Engineer: The target is a DUF6988 family protein from Achromobacter: MKTAEQWIVRSAEILHGIVAAKSPRTALPGAMFMLAVQYQHGISLLCRNGLYAGAFALLRPLTEAMFRGAWLRYAASDQELRGIADGKKFPDRGRIDRDLLKAKPRYAMLREYLDRIYDDVLHDFSHGGHQQMWSRIQDGIIGEAHQVGNVKNLIHASCTLGYICSVEIATSCSSPAHAQRLQDLFRSLFPKPEDLDRLAEKTVENP
The starting nanobody, numbered sequentially along its chain, is: EVQLVESGGGLVQAGGSLRLSCVASGISSFLYLMAWYRQPPGNERDWVATISRGRTSYADSVKGRFTVSRDNAKNTLYLQMNSLEPEDTATYYCWDIIYEIWGQGTLVTVSS

Here is the predicted structure of the unmutated complex.
């Protein structure tokens, strides 16, 4: 229904009150996490307007921004951090994942979870009589017709990632009270995975 | 205020079985994306298993012997451990990956 919109508006209010630290060690990860939050907002907006192909296309850049933010916060050396600030390229995904496995193992589990979401989306498009849609997926994420389950999974995953990134911003800025408010808000809006699916169904079809 | 509480640990002979429980309290449901970890004496925490909406994955050292399951009605995560070996001796922790909340741990000792 409106749960994703309530999350976006109310979490943004909480984040607006956070005073950013001035050091590169906090500011650069915060910028990447905020970019991921913006992608999460974009996914919800595009889904609200029936633009599902565009919404799915944002999930990959969302996850990339999130993992780059985590790498900057938890794994990058001071020299690497300064290099990124000076315009050097990020490491590839393999290096980021290896570094995060050591520094913040949570992100290895999140990577596995996200890879399964991508696989589920691709499998859903391959069932029964969908060969033309499958060929179009090779060039883009979504064809013209979308399964309601795929949209619900996208909305739920993006809101969960937006929550994680918002808490990363709050904790990196030494704002544990804001992190707790974000957690309380997310739990109040998404108490169970199946409840998110029902609420997203009402939002997509008719309130 | 949200807590994860493990139970079911104890002393068991090699080849035996135990079932660990992890109960979430403080809200209605926490068991969305959960993991089991273990910390052998004198060592770092090692990943054991992950569960997400009924999909599971396992460390190579426990595949075929350990099973994760979830009972949403009881707000409980389970770890069924079969064919236990002395190398499985550790404190076992459940962990909520999304909220980053650890339980207090339950000790499993496997005697030879």
């Amino acid at each position: 229904m409106k749960t994703a919109e309530q999350w976006i508006v109310r979490s943004a209010e909480i984040l607006h009150g956070i005073v950013a630290a001035k050091s590169p060690r906090t500011a650069l990860p915060g910028a990447m996490f905020m970019l991921a939050v913006q992608y999460q907002h974009g996914i919800s907006l595009l889904c609200r307007n029936g633009l599902y192909a565009g919404a799915f296309a944002l999930l990959r850049p969302l996850t990339e921004a999130m993992f780059r933010g985590a790498w900057l916060r938890y794994a990058a050396s001071d020299q690497e951090l300064r290099g990124i600030a000076d315009g050097k390229k990020f490491p590839d995904r393999g290096r980021i994942d290896r570094d995060l496995l050591k520094a913040k193992p949570r992100y290895a589990m999140l990577r596995e979870y996200l890879d399964r979401i991508y696989d589920d989306v691709l499998h859903d498009f391959s069932h029964g009589g969908h060969q033309q849609m499958w060929s179009r997926i090779q060039d883009g994420i979504i064809g013209e017709a979308h399964q309601v389950g795929n949209v619900k999974n996208l909305i739920h995953a993006s809101c969960t990632l937006g929550y994680i990134c918002s808490v990363e911003i709050a904790t990196s800025c030494s704002s544990p009270a804001h992190a707790q408010r974000l957690q309380d808000l997310f739990r109040s809006l998404f108490p169970k995975p199946e409840d998110l699916d029902r609420l997203a169904e009402k939002t997509v079809e008719n309130p | 205020e949200v807590q994860l509480v493990e139970s079911g640990g104890g002393l068991v002979q090699a080849g035996g079985s135990l079932r660990l429980s992890c109960v979430a309290s403080g809200i209605s449901s926490f068991l969305y994306l959960m993991a089991w970890y273990r910390q052998p004496p004198g060592n770092e925490r090692d990943w054991v298993a992950t569960i997400s909406r009924g999909r599971t994955s396992y460390a190579d050292s426990v595949k075929g012997r350990f099973t994760v399951s979830r009972d949403n009605a009881k707000n409980t995560l389970y770890l069924q451990m079969n064919s236990l070996e002395p190398e499985d001796t550790a404190t076992y922790y459940c962990w909520d990956i999304i909220y980053e909340i650890w339980g207090q741990g339950t000790l499993v000792t496997v005697s030879s």

Analyst: Every structure and effect on binding here comes from computation, not measurement.

Engineer: What does L33E/S57D do to the binder?

Analyst: Predicted affinity decreases sharply, and the mutant has no reliable placement on the target. In the parent, L33 in CDR1 rests against target Y113, and S57 in CDR2 hydrogen-bonds to target E112. One replacement puts charge into a hydrophobic contact and the other sets an acid beside an acid, so either could be responsible.

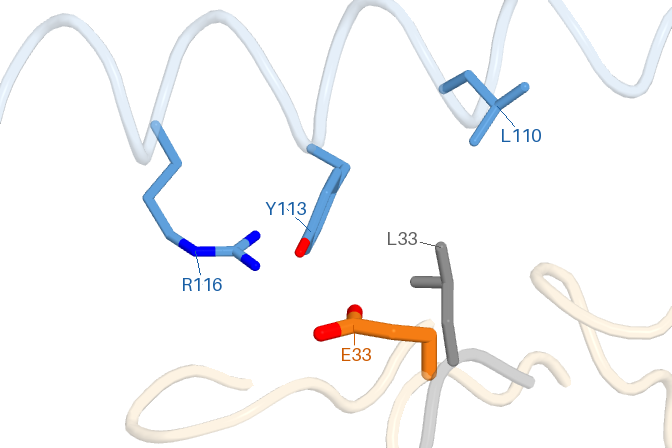
L33E is shown with target L110, Y113 and R116, with the old side chain gray, the new one orange and target residues blue. Here and below, any dashes link polar atoms that lie close in one sampled model; the description keeps to bonds found in a majority of the models.

Engineer: What about L33S/I97V?

Analyst: This pair is predicted to weaken binding greatly, leaving the pose uncertain. Binder I97 in CDR3 touches target M109 and L110, and its backbone hydrogen-bonds to target R106. Both replacements remove hydrophobic bulk, serine more than valine, but their effects cannot be separated here.

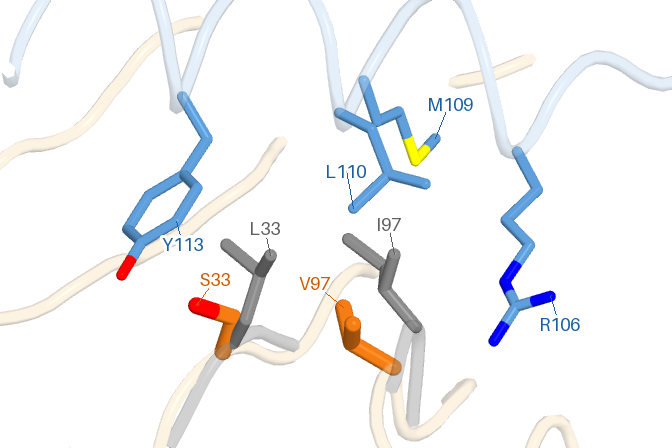
L33S/I97V is overlaid on the parent's pose near target R106, M109, L110 and Y113.

Engineer: And E100A alone?

Analyst: Predicted affinity falls steeply. The parent's E100 in CDR3 forms salt bridges with target K104 and R106. Alanine can form neither, and no dependable pose remains, which suggests that this charge pairing anchors the loop.

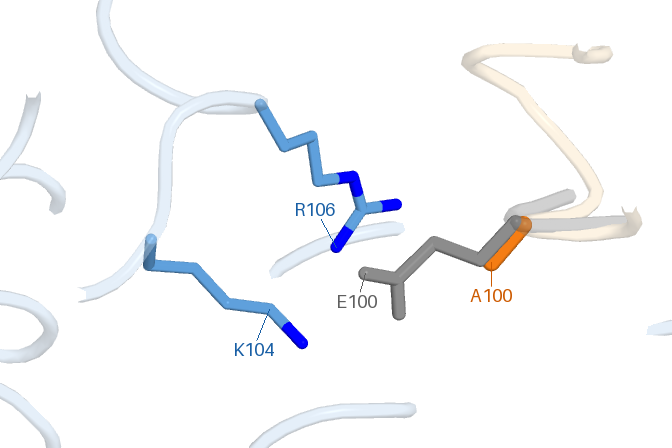
E100A is overlaid on the parent's pose beside target K104 and R106.

Engineer: How does W95R/I98L fare?

Analyst: It is predicted to weaken binding severely, with no trustworthy pose. In the parent's CDR3, W95 lies against target R106 and M109, while I98 meets target T160 and Y163. Arginine at 95 may repel R106, though leucine's different branching could also spoil the fit.

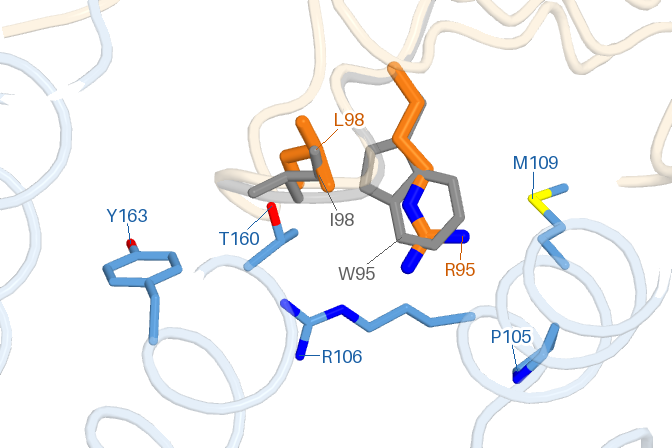
W95R/I98L is superimposed on the parent's pose with target P105, R106, M109, T160 and Y163.

Engineer: What happens with Y32D/R55Y?

Analyst: Predicted affinity increases, and this mutant becomes the parent. In CDR1, Y32 hydrogen-bonds to target Y113 and touches target H156, whereas D32 both touches and hydrogen-bonds to H156. In CDR2, Y55 keeps the contact with target R116 but gives up R55's salt bridge to target D120. Removing a positive charge beside R116 may help, as may the new hydrogen bond.

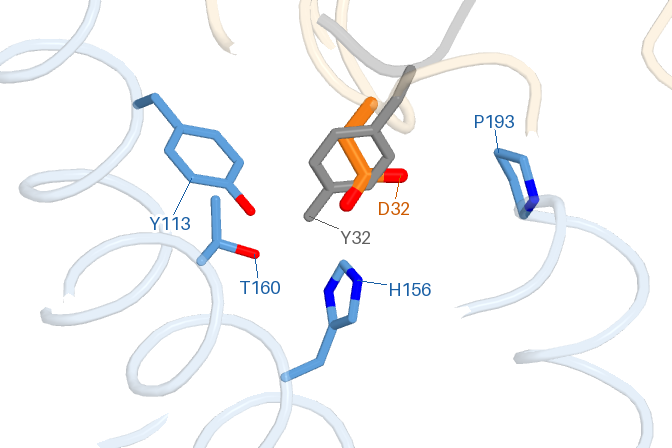
Y32D is shown among target Y113, H156, T160 and P193.

Engineer: What does S29T/S52F bring?

Analyst: Predicted affinity is essentially unchanged, so the parent stays. Binder position 29 in CDR1 only grazes the target around P191 with either side chain. In CDR2, F52 extends serine's contact with target Y113 to R116 and I117, yet the added contact brings no evident net benefit.

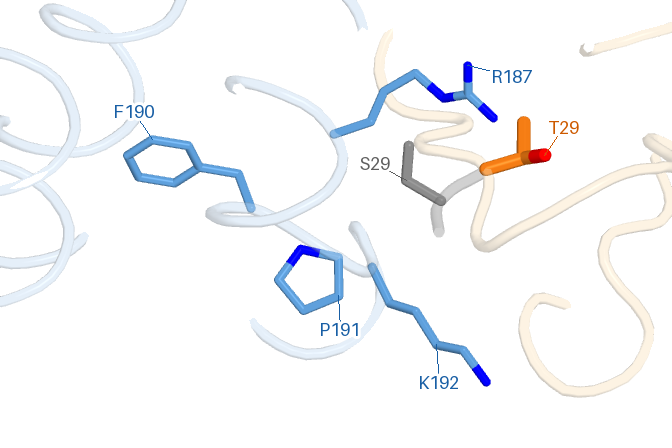
S29T is shown near target R187, F190, P191 and K192.

Engineer: And I97V by itself?

Analyst: It is predicted to strengthen binding and is carried forward. Valine keeps the backbone hydrogen bond to target R106 and the contacts with M109 and L110. Binder S29 now reaches target P193, and binder L33 reaches target L110, so the smaller side chain may let the surfaces settle closer. This also points to L33S as the likelier problem in the earlier pair, although the parent has since changed.

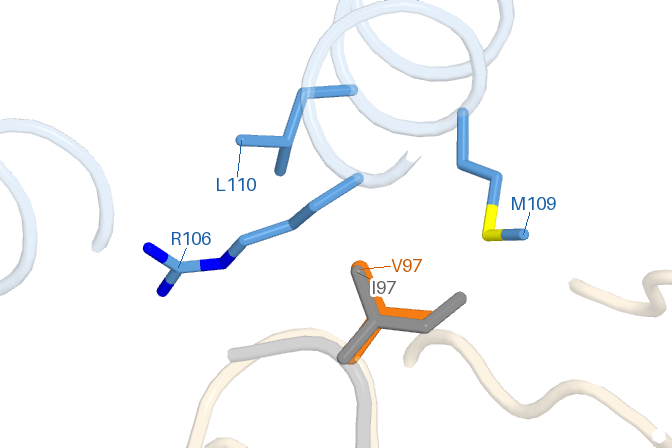
I97V is shown with target R106, M109 and L110.

Engineer: Where does S28A/V97L lead?

Analyst: Predicted affinity decreases. In CDR1, A28 lacks the hydroxyl that lets S28 hydrogen-bond to the backbone of target P191. L97 keeps valine's contacts and also leans on target R106, but the newly gained contacts of binder S29 and L33 disappear. Extra bulk may hold the surfaces apart, though the missing hydrogen bond could matter too.

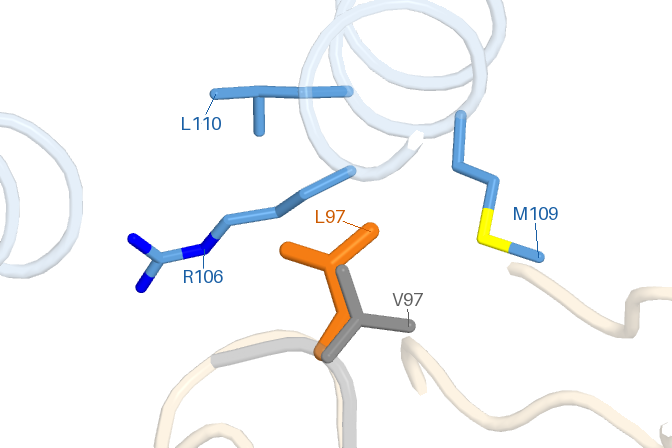
V97L is shown beside target R106, M109 and L110.

Engineer: What about R53E/I98D?

Analyst: A large decrease in affinity is predicted, and the placement becomes unreliable. The parent's R53 in CDR2 lies against target Y113, and its I98 against target T160 and Y163. Aspartate probably suits that largely nonpolar site poorly, but the charge reversal at 53 may contribute.

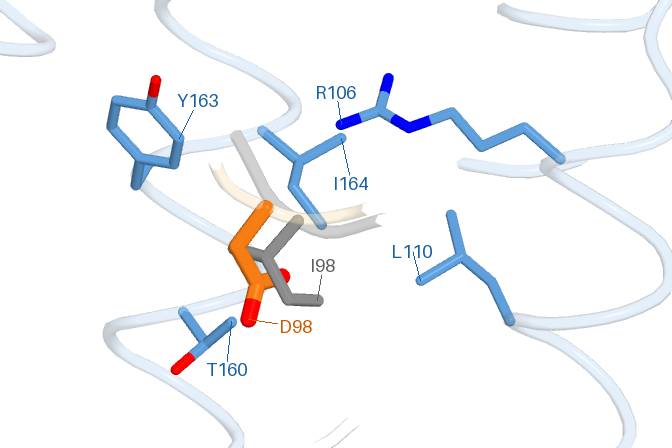
I98D is overlaid on the parent's pose with target R106, L110, T160, Y163 and I164.

Engineer: How does S52I/E100T compare?

Analyst: It is predicted to weaken binding drastically, with no clear docking position. The parent's S52 touches target Y113, and its E100 pairs with target K104 and R106. Threonine removes that charge just as alanine does, making it the likelier cause, although branched isoleucine at 52 is not tested alone.

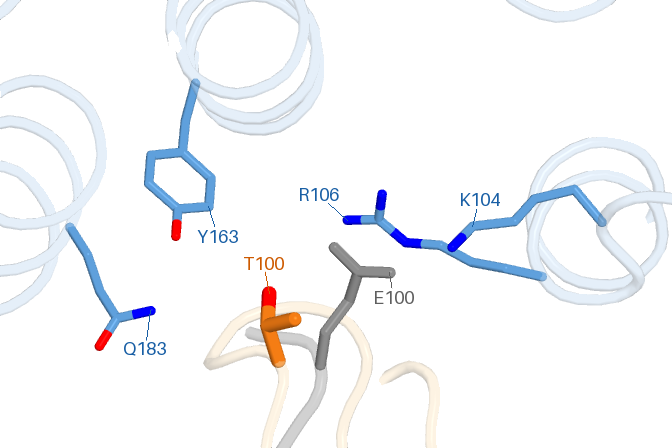
E100T is superimposed on the parent's pose near target K104, R106, Y163 and Q183.

Engineer: What comes of S57R/Y99F?

Analyst: Predicted affinity increases, making this the new parent. Binder S57 has no consistent contact by this stage, whereas R57 forms a salt bridge with target E112, despite sitting near the positive target R116. F99 in CDR3 keeps tyrosine's contacts with target Y163, Q183, F186 and R187, so the hydroxyl seems dispensable. The pose shifts, bringing binder I98 against target Y113 and separating binder S29 and L33 from target P193 and L110. The salt bridge is a plausible source of the gain, but neither replacement is isolated.

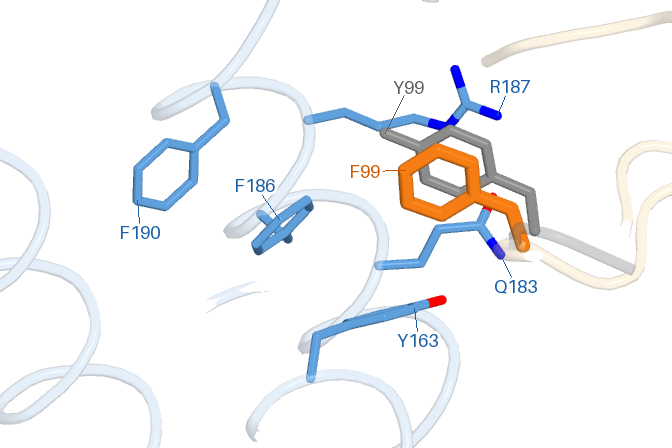
Y99F is shown among target Y163, Q183, F186, R187 and F190.

Engineer: And E100Q?

Analyst: Predicted affinity decreases heavily. The parent's E100 bridges to target R106, while Q100 holds no lasting contact. The binder shifts, losing both I98's contact with target Y113 and Y55's hydrogen bond to that residue's backbone. Since glutamine is nearly glutamate's shape, the charge itself appears to be what matters.

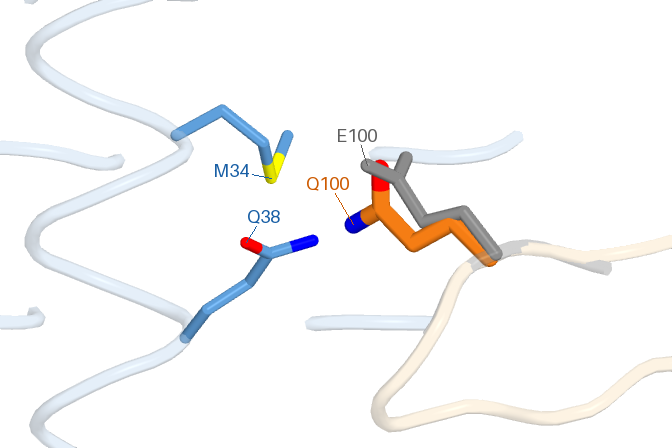
E100Q is shown near target M34 and Q38, with the parent overlaid on the mutant's pose.

Engineer: What does V97A do?

Analyst: It is predicted to weaken binding. Alanine retains the backbone hydrogen bond to target R106 but no longer reaches target M109. As the pose shifts, binder L33 regains target L110 and binder R57 moves away from target R116, but binder Y55 and I98 lose their interactions with target Y113. Alanine seems too small here, and isoleucine slightly too bulky.

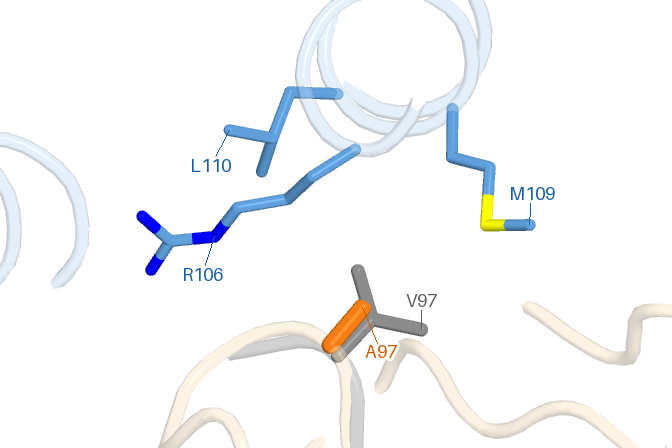
V97A is shown with target R106, M109 and L110.

Engineer: How about S28T/I98E?

Analyst: Predicted affinity drops a long way, and no convincing pose emerges. The parent's S28 now only brushes target R187 and P191, while its I98 nestles among target Y113, T160, Y163 and I164. Burying a charge there is the more probable cause, echoing the mutant with I98D, though both carry a second replacement.

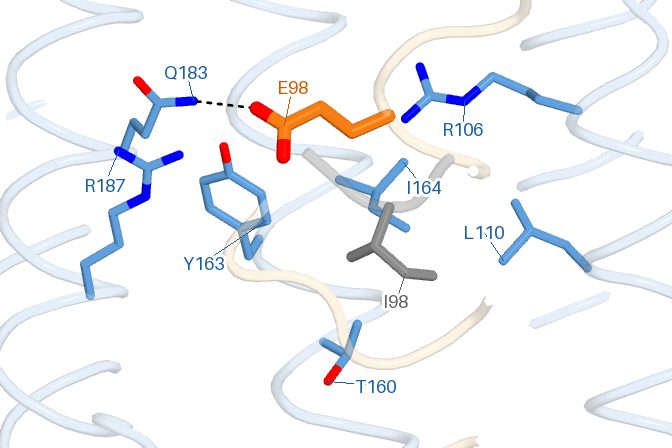
I98E is shown with target R106, L110, T160, Y163, I164, Q183 and R187.

Engineer: What is the effect of F30Y/E100R?

Analyst: The pair is predicted to weaken binding greatly, and the binder adopts a different pose. In CDR1, F30 rests on target H156 and P193, but Y30 finds no stable partner. R100 lies against target Q38 instead of pairing with R106. Repulsion from R106 would fit the other results at 100, although the added hydroxyl at 30 may play a part.

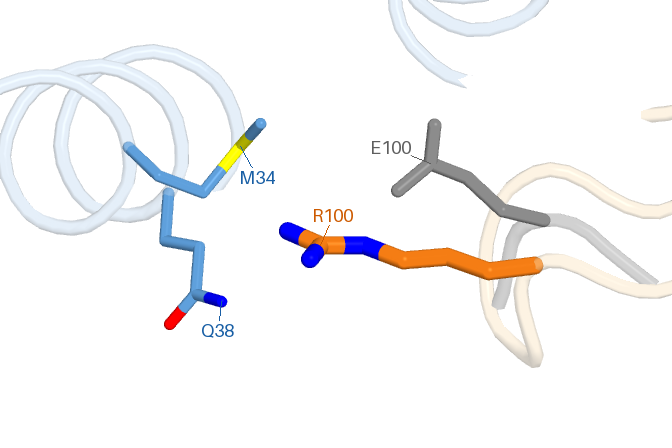
E100R is shown near target M34 and Q38, with the parent superimposed on the mutant's pose.

Engineer: And D32F/G54T?

Analyst: Predicted affinity decreases. In this parent, D32 hydrogen-bonds to target Y113, while F32 cannot and lies against target H156 and P193. In CDR2, G54 skims target K202 and T203, and T54 makes no regular contact. Binder R53 gains a salt bridge to target D197, and binder Y55 replaces I98 against target Y113. The lost hydrogen bond may outweigh the gains, or the loop may need glycine's flexibility.

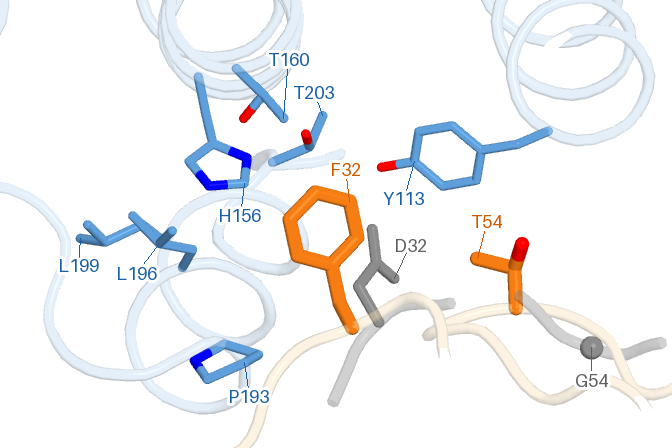
D32F/G54T is shown with target Y113, H156, T160, P193, L196, L199 and T203.

Engineer: Which design is best overall?

Analyst: The one carrying Y32D/R55Y/S57R/I97V/Y99F, which has a confidently modelled interface and much higher predicted affinity than the start: EVQLVESGGGLVQAGGSLRLSCVASGISSFLDLMAWYRQPPGNERDWVATISRGYTRYADSVKGRFTVSRDNAKNTLYLQMNSLEPEDTATYYCWDVIFEIWGQGTLVTVSS

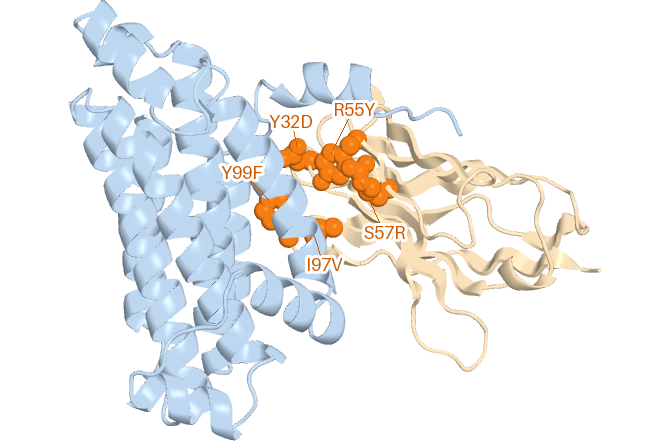
The whole final complex shows the target in pale blue, the binder in pale orange and the side chains that differ from the start as orange spheres.

Engineer: What does this target want from a binder?

Analyst: The predictions favor a CDR3 anchored at target R106 by the E100 salt bridge and by backbone hydrogen bonds from binder positions 97 and 98, with W95 alongside. They prefer valine at 97 against target M109, hydrophobic I98 among target Y113, T160, Y163 and I164, and an aromatic ring at 99 against target Y163 and F186. Binder L33, A35, Y37 and W47 cover target M109 with largely nonpolar surface.

Around that core, they favor D32 hydrogen-bonding to target Y113, Y55 against target R116, and R57 pairing with target E112, though each arrives as part of a pair. The clearest things to avoid are losing the negative charge at binder position 100 and making 97 larger or smaller than valine. On evidence from paired replacements only, the predictions also disfavor polar residues at 33, acids at 57 or 98, and arginine at 95.